Mutating a nanobody against a PadR family regulator

The target was a PadR family transcriptional regulator from Euryarchaeota: MRDHKHQGRGFLSFLILWMLRNDKMNGSEITDEMEKRKGRRFSPGTIYPVLKKLKDKGLIIDDEEKRYSLTEKGKKELIIRIDNFFKSFHDLEEMRKYRNDYEQ

The starting binder was a 122-residue nanobody: QVQLQESGGGLVQPGGSLRLSCAASGFTFGDRVMSWVRQAPGEGREWVSSILEVMGIIYYDDSVKGRFTIARDNVKNTLYLLMDSLKSDDTAVYYCTTASVSDGGPVVRPVWGQGTQVTVSS

Folding the sequences together gives this model.
């Protein structure tokens, strides 16, 4: 629960930005595509707070039909998140070594 | 209980090509990063290429860009590394590894294969 509050740049928000890179999508379409990609269905209580947070940060906007799309700030943020994801991924080996040292 | 098994390594001359395979089993549907990592004798591990499965976004180390290609066969649940224009510096044990991605980013518990030896020698 507390981790949820500190996930302002969580993977769900990253995936939503990615899905909106070329398309406008309403909340139902986002939920459906999320299910297809993640293999499980997410509730409105999970998806809509993420959408609200992204909108409050100016990363996405909606139109009169409640279809979401990226702003220019959102496009820039998506690029940053892609770059940062792979940089942090290189730390996985050090994390594995740390855990193995503890278990020995 | 993801298990990974690499194959396709061997001895090849400089300029040659190899295709490495990584067969995955026990794979559960979900977010994963699949990677090739190599380690030469006496060296640290070097990240060669990765794919973020749910997005299909690919990373290559600068030393292999344009020579190596990561590819996936979704039907066989197999990851490939197509290596062209091989150099002696590419000599290493190549490992396949995977980790889950949580809402907060990459997860700290990667699963590793046993590795396959690639030797580039004249």
């Amino acid at each position: 629960m507390r981790d949820h509050k500190h996930q302002g740049r969580g993977f769900l928000s990253f995936l939503i930005l990615w899905m909106l890179r070329n398309d406008k999508m309403n909340g139902s379409e986002i939920t459906d595509e999320m299910e297809k990609r993640k293999g499980r269905r997410f509730s409105p209580g999970t998806i809509y707070p993420v959408l609200k947070k992204l909108k409050d940060k100016g990363l996405i906007i909606d139109d009169e039909e409640k279809r979401y799309s990226l702003t220019e700030k959102g496009k820039k943020e998506l690029i940053i998140r892609i770059d940062n994801f792979f940089k942090s991924f290189h730390d996985l080996e050090e994390m594995r070594k740390y855990r193995n040292d503890y278990e020995q | 209980q993801v298990q990974l098994q690499e194959s396709g390594g061997g001895l090849v001359q400089p300029g040659g090509s190899l295709r490495l395979s990584c067969a995955a089993s026990g794979f559960t549907f979900g977010d994963r990063v699949m990677s090739w990592v190599r380690q030469a004798p006496g060296e640290g591990r070097e990240w060669v290429s990765s794919i973020l499965e749910v997005m299909g976004i690919i990373y290559y180390d600068d030393s292999v860009k344009g020579r190596f290609t990561i590819a996936r066969d979704n039907v066989k649940n197999t990851l490939y590394l197509l290596m062209d224009s091989l150099k002696s510096d590419d000599t290493a044990v190549y490992y396949c590894t995977t980790a889950s991605v949580s809402d907060g980013g990459p997860v700290v518990r990667p699963v590793w294969g046993q590795g396959t030896q690639v030797t580039v020698s004249s």

Every structure and outcome described here was predicted by computation, and none was measured. Residues are numbered sequentially along each chain, without an antibody scheme.

The site was largely helical and rich in aromatic residues. Binder CDR2 lay against target Phe11, Phe14, Trp18, Phe85 and Phe86, while CDR3 touched Phe11, Phe85 and Phe89. Binder Asp31 and Arg45 formed salt bridges with target Lys38 and Glu93, respectively. Each design was made from, and compared with, the best so far, called the reference.

Benchmarked against the starting reference, V54N ranked lower for predicted binding. In CDR2, binder Val54 had rested on target Phe11 and Arg37, with a backbone hydrogen bond to Arg37. The mutant could not be placed reliably, but a polar amide probably suited that packing less well than valine did.

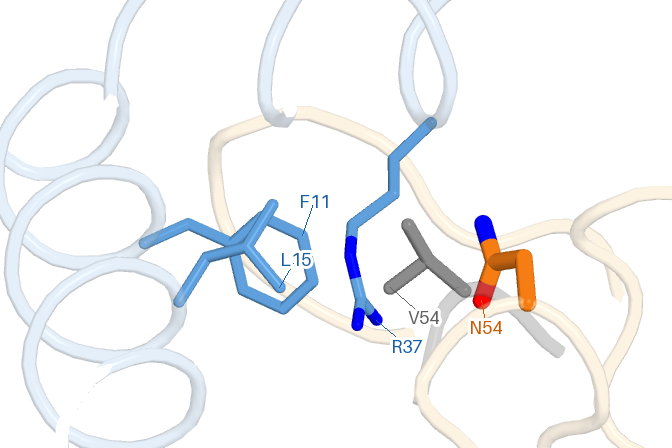
V54N beside target Phe11, Leu15 and Arg37, with the old side chain in gray, the new one in orange and target residues in blue. Only one of the repeated predictions is pictured each time, with dashes for its possible hydrogen bonds; some don't hold up in repeat predictions, and the text doesn't count them.

For G104Y, the computed outcome was positive for binding. Binder Gly104, in CDR3, had only grazed target Gln7 and Phe11, and tyrosine found no lasting partner, so the contacts did not explain the gain. Replacing a flexible glycine may have steadied the loop. This design became the reference.

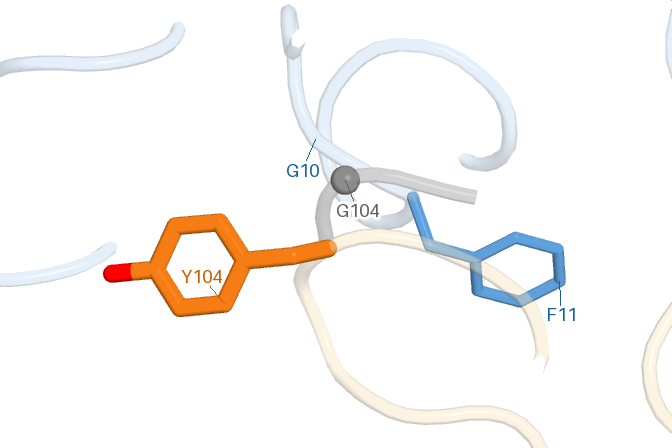
G104Y with target Gly10 and Phe11.

Modeling suggested that V54W greatly loosened binding. In the reference, binder Val54 fitted against target Phe11, Arg37 and Lys38, whereas the mutant had no dependable pose. Together with the asparagine result, this pointed to a preference for a compact, nonpolar side chain.

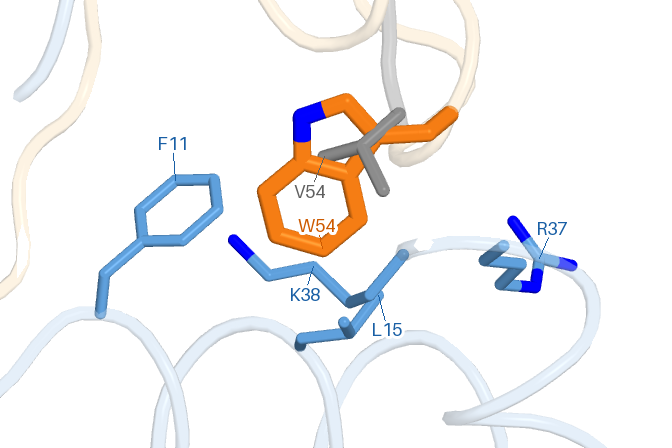
V54W laid onto the reference pose, with target Phe11, Leu15, Arg37 and Lys38.

When A99V was tried, predicted binding dropped sharply. Binder Ala99, in CDR3, had touched target Phe89, and the valine design's placement was uncertain. Since both side chains are nonpolar, the likelier problem was a lack of room for valine's branch.

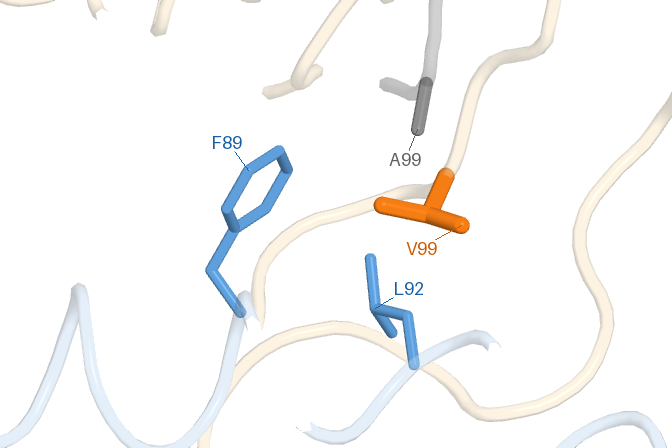
A99V with target Phe89 and Leu92.

S102Y was a large loss for predicted binding. Binder Ser102, also in CDR3, had merely brushed target Phe11, so there was little contact to lose. No trustworthy complex emerged, and the bulky ring may have crowded the interface or distorted the loop.

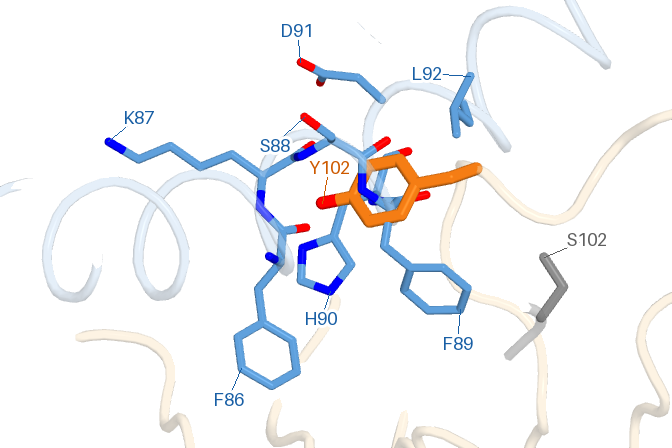
S102Y laid onto the reference pose, with target Phe86 through Leu92.

Against the reference, Y59E ranked far lower for predicted binding. The ring of binder Tyr59, in CDR2, had leaned on target Phe86 and His90. Glutamate left the pose unresolved, plausibly because it removed aromatic packing and brought a charge to a mostly nonpolar patch.

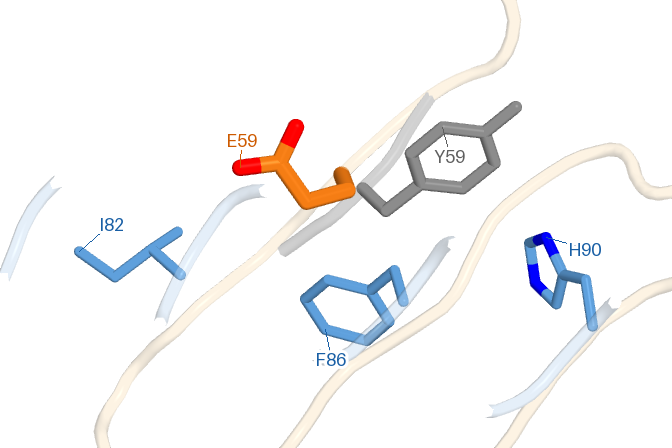
Y59E laid onto the reference pose, with target Ile82, Phe86 and His90.

The computed effect of D103L on binding was strongly negative. Binder Asp103, in CDR3, had formed a salt bridge with target Arg40, which leucine cannot do. The mutant's contacts were uncertain, but added hydrophobic surface apparently did not make up for the missing carboxylate.

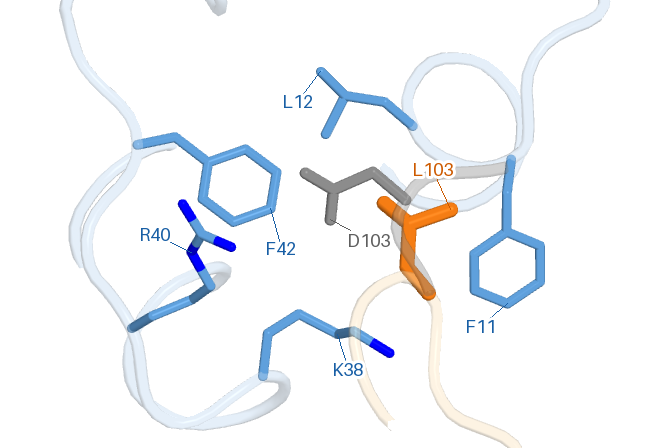
D103L with target Phe11, Leu12, Lys38, Arg40 and Phe42.

The model indicated that D103K weakened binding severely. Here the binder's acidic partner for target Arg40 became a positive residue that could repel it, and no reliable pose was found. Because neutral leucine also fared badly, loss of the carboxylate was the simplest shared explanation.

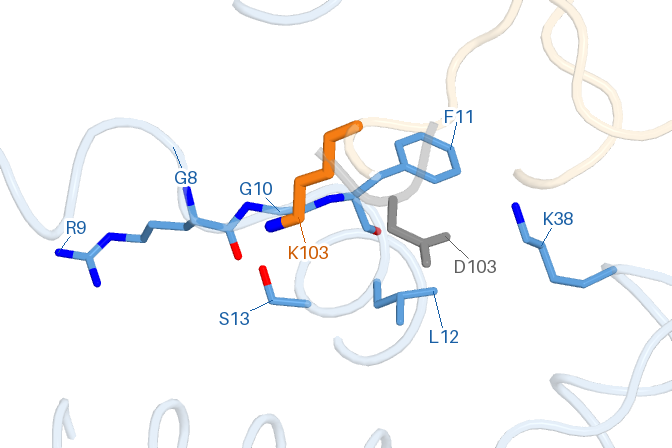
D103K laid onto the reference pose, with target Gly8 through Ser13 and Lys38.

With D31K+V54H, binding fell steeply, according to the model. Binder Asp31, in CDR1, had paired with target Lys38, while binder Val54 touched Phe11, Arg37 and Lys38. The new contacts could not be established. Charge reversal or the larger, more polar histidine could each have hurt, and neither was tested alone.

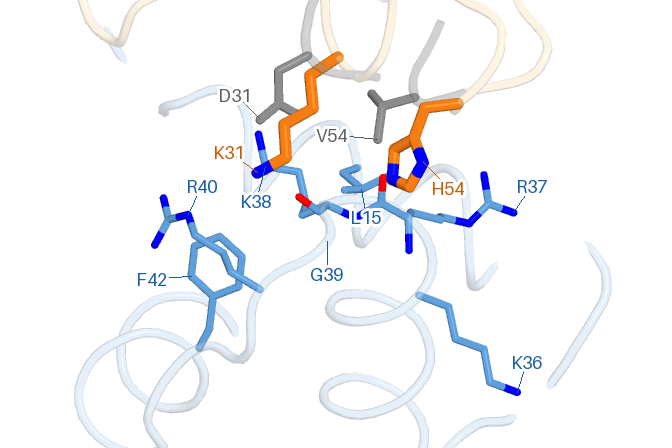
D31K+V54H laid onto the reference pose, with target Leu15, Lys36 through Arg40, and Phe42.

M55R was a major predicted loss for binding. Binder Met55, in CDR2, had nestled among target Phe11, Phe14, Leu15 and Trp18, its backbone hydrogen-bonded to Trp18. Arginine gave no convincing placement, consistent with the cost of burying a charge in a hydrophobic cluster.

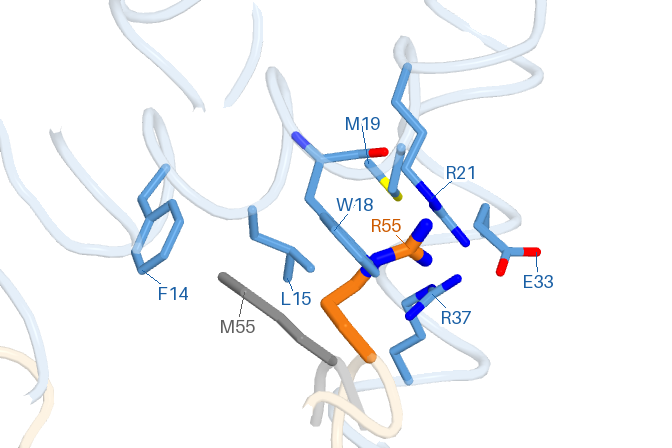
M55R laid onto the reference pose, with target residues including Phe14, Leu15, Trp18 and Arg37.

Compared with the reference, M55Y ranked lower for predicted binding, though less severely than arginine. Whether tyrosine kept the binder's hold on target Phe11, Phe14, Leu15 and Trp18 was unclear, as its pose was uncertain. A rigid ring with a polar tip probably fitted less well than flexible, nonpolar methionine.

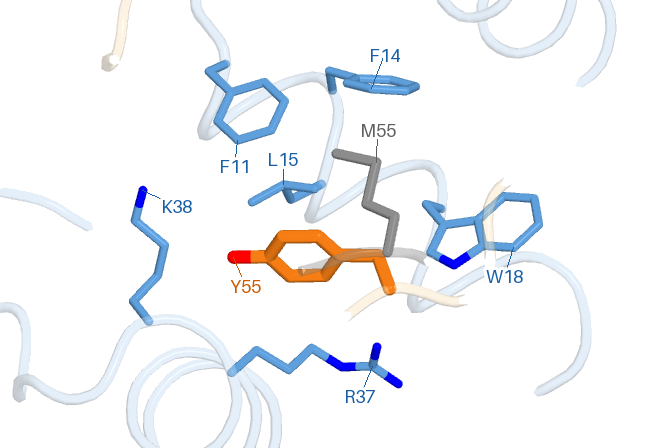
M55Y with target Phe11, Phe14, Leu15, Trp18, Arg37 and Lys38.

The computed outcome for V54W+M55D was strongly negative for binding. Both binder positions had packed around target Phe11, and the double mutant could not be positioned with confidence. V54W had already been very damaging alone, so the aspartate's share was unknown, although a charge seemed ill suited to that cluster.

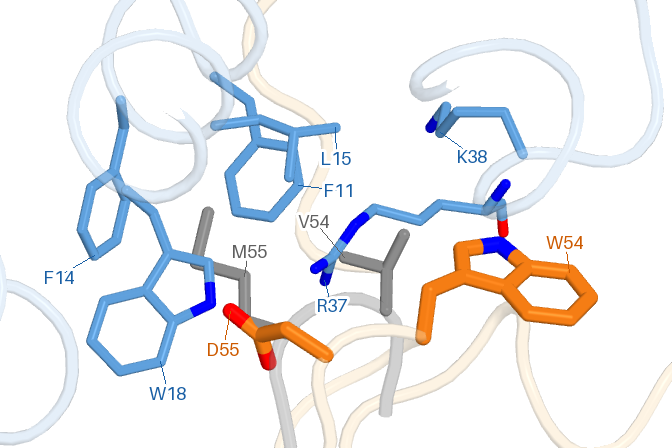
V54W+M55D laid onto the reference pose, with target Phe11, Phe14, Leu15, Trp18, Arg37 and Lys38.

Modeling suggested that Y59Q made binding much looser. No clear arrangement replaced the packing of binder Tyr59 on target Phe86 and His90. Neutral glutamine fared badly just as glutamate had, implying that the missing ring mattered more than the added charge.

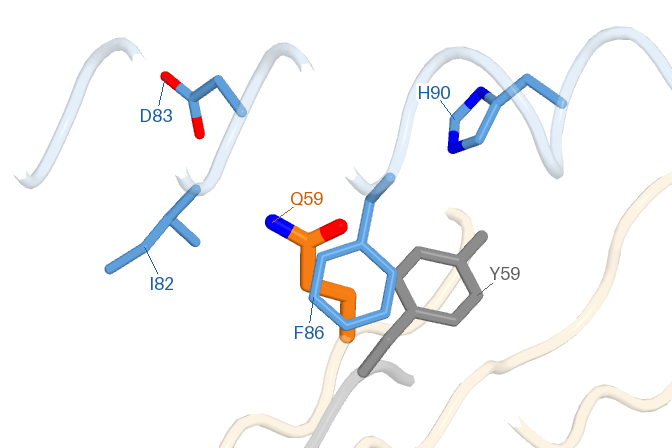
Y59Q with target Ile82, Asp83, Phe86 and His90.

When P106Y was tried, predicted binding rose. Binder Pro106, in CDR3, had sat against target Phe85 and Phe89, whereas tyrosine made no consistent contact and the binder shifted on the target. The contacts did not account for the gain, though removing proline's backbone constraint may have let the loop rearrange. The reference now carried G104Y+P106Y.

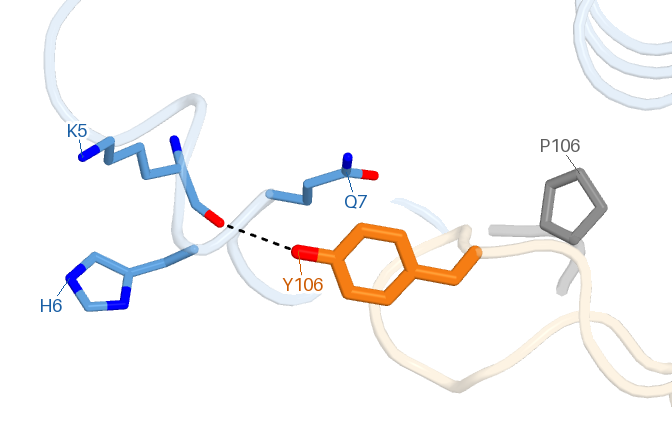
P106Y with the old binder laid onto the new pose, beside target Lys5, His6 and Gln7.

S102T was a predicted gain for binding. Binder Ser102 had skimmed target Phe11, and threonine lightly touched both Phe11 and Phe14. The pose moved again, and binder Val33 lost its packing on target Phe85. These contacts offered no clear cause, but the position seemed to accept an extra methyl group where tyrosine had been too large. S102T joined the reference.

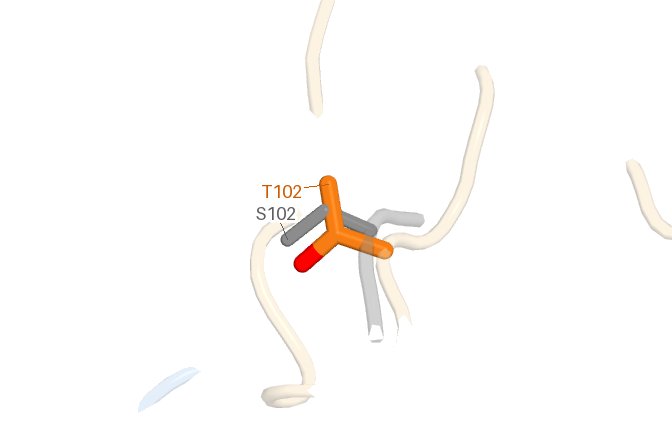
S102T with the old binder laid onto the new pose and no target residue near enough to draw.

Benchmarked against that reference, I57L+A99G ranked higher for predicted binding. By this stage, neither binder Ile57 in CDR2 nor Ala99 in CDR3 held a steady target contact. Leu57 packed against target Trp18, Phe85 and Phe86, while Gly99 still had no regular partner. Elsewhere, binder Val33 regained target Phe85, binder Tyr59 gained Phe86 and Phe89, and binder Val101 lost Phe85. Leucine's different branching may have suited the aromatic surface, and glycine may have made room, but their effects were not separated. Both mutations were carried forward.

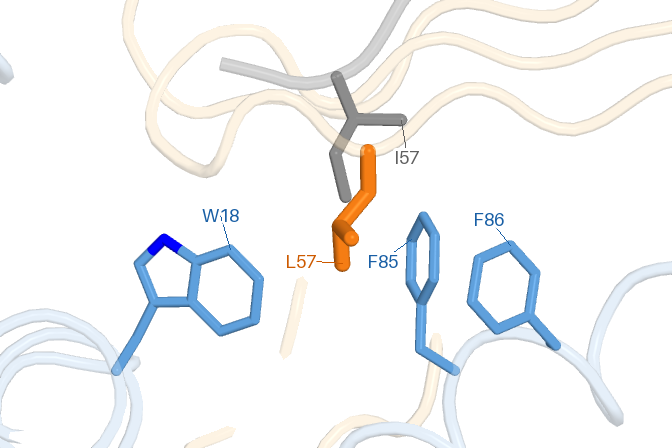
I57L with target Trp18, Phe85 and Phe86.

For D103W, the computed outcome was strongly negative for binding. In the shifted reference, binder Asp103 no longer paired with target Arg40. It instead packed against target Phe11 and Ser13 and hydrogen-bonded to the backbone of Leu12, Ser13 and Phe14 and to the Ser13 side chain, while its own backbone bonded to Gly10 and Arg81. Tryptophan touched Gly10 and Arg81 but kept only the Arg81 hydrogen bond, and binder Tyr104 lost its packing on that arginine. Aspartate probably capped exposed backbone NH groups at the start of a target helix, which an indole ring cannot do. The reference was retained.

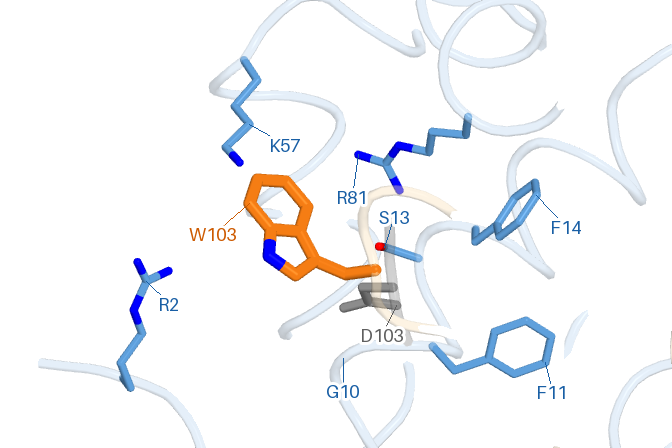
D103W with target residues including Gly10, Phe11, Ser13, Phe14 and Arg81.

The best design overall carried I57L+A99G+S102T+G104Y+P106Y. It ranked far above the start for predicted binding, and its interface was modeled with moderate confidence.

Its sequence was: QVQLQESGGGLVQPGGSLRLSCAASGFTFGDRVMSWVRQAPGEGREWVSSILEVMGLIYYDDSVKGRFTIARDNVKNTLYLLMDSLKSDDTAVYYCTTGSVTDYGYVVRPVWGQGTQVTVSS

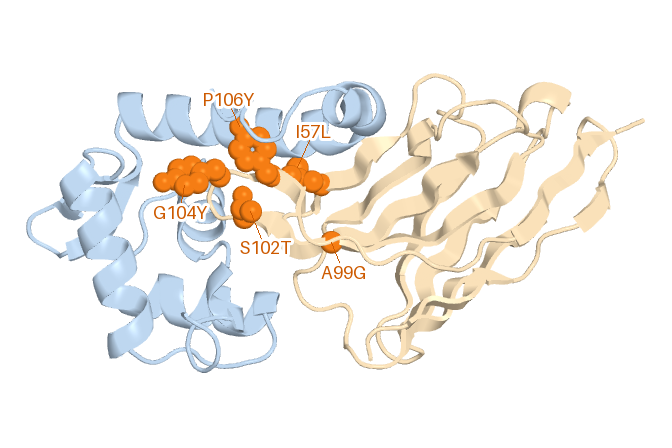
The whole final complex, with the target in pale blue, the binder in pale orange and side chains that differ from the start as orange spheres.

The predictions favored a binder that covered this target's aromatic surface with closely fitting hydrophobic side chains. In CDR2, that meant compact Val54 against target Phe11 and Arg37, flexible Met55 among Phe11, Phe14 and Trp18, and aromatic Tyr59 against Phe86, Phe89 and His90. Binder Leu57, favored together with Gly99, spanned target Trp18, Phe85 and Phe86. Binder Val33, Trp47, Leu52 and Val101 added packing but were never varied.

Among polar contacts, the predictions favored keeping binder Asp103, whose carboxylate found target Arg40 in one pose and the backbone of Leu12 to Phe14 in another. Binder Asp31 retained its salt bridge with target Lys38, although its value was never isolated. CDR3 did better with threonine at 102 and tyrosines at 104 and 106. Those tyrosines ended up against target Arg81 and Asn84, respectively, contacts not seen when each was introduced.

The changes to avoid, by these predictions, were bulk or polarity at binder position 54, a charge or a polar ring at 55, loss of the ring at 59, enlargement at 99, a large side chain at 102, and removal of the carboxylate at 103.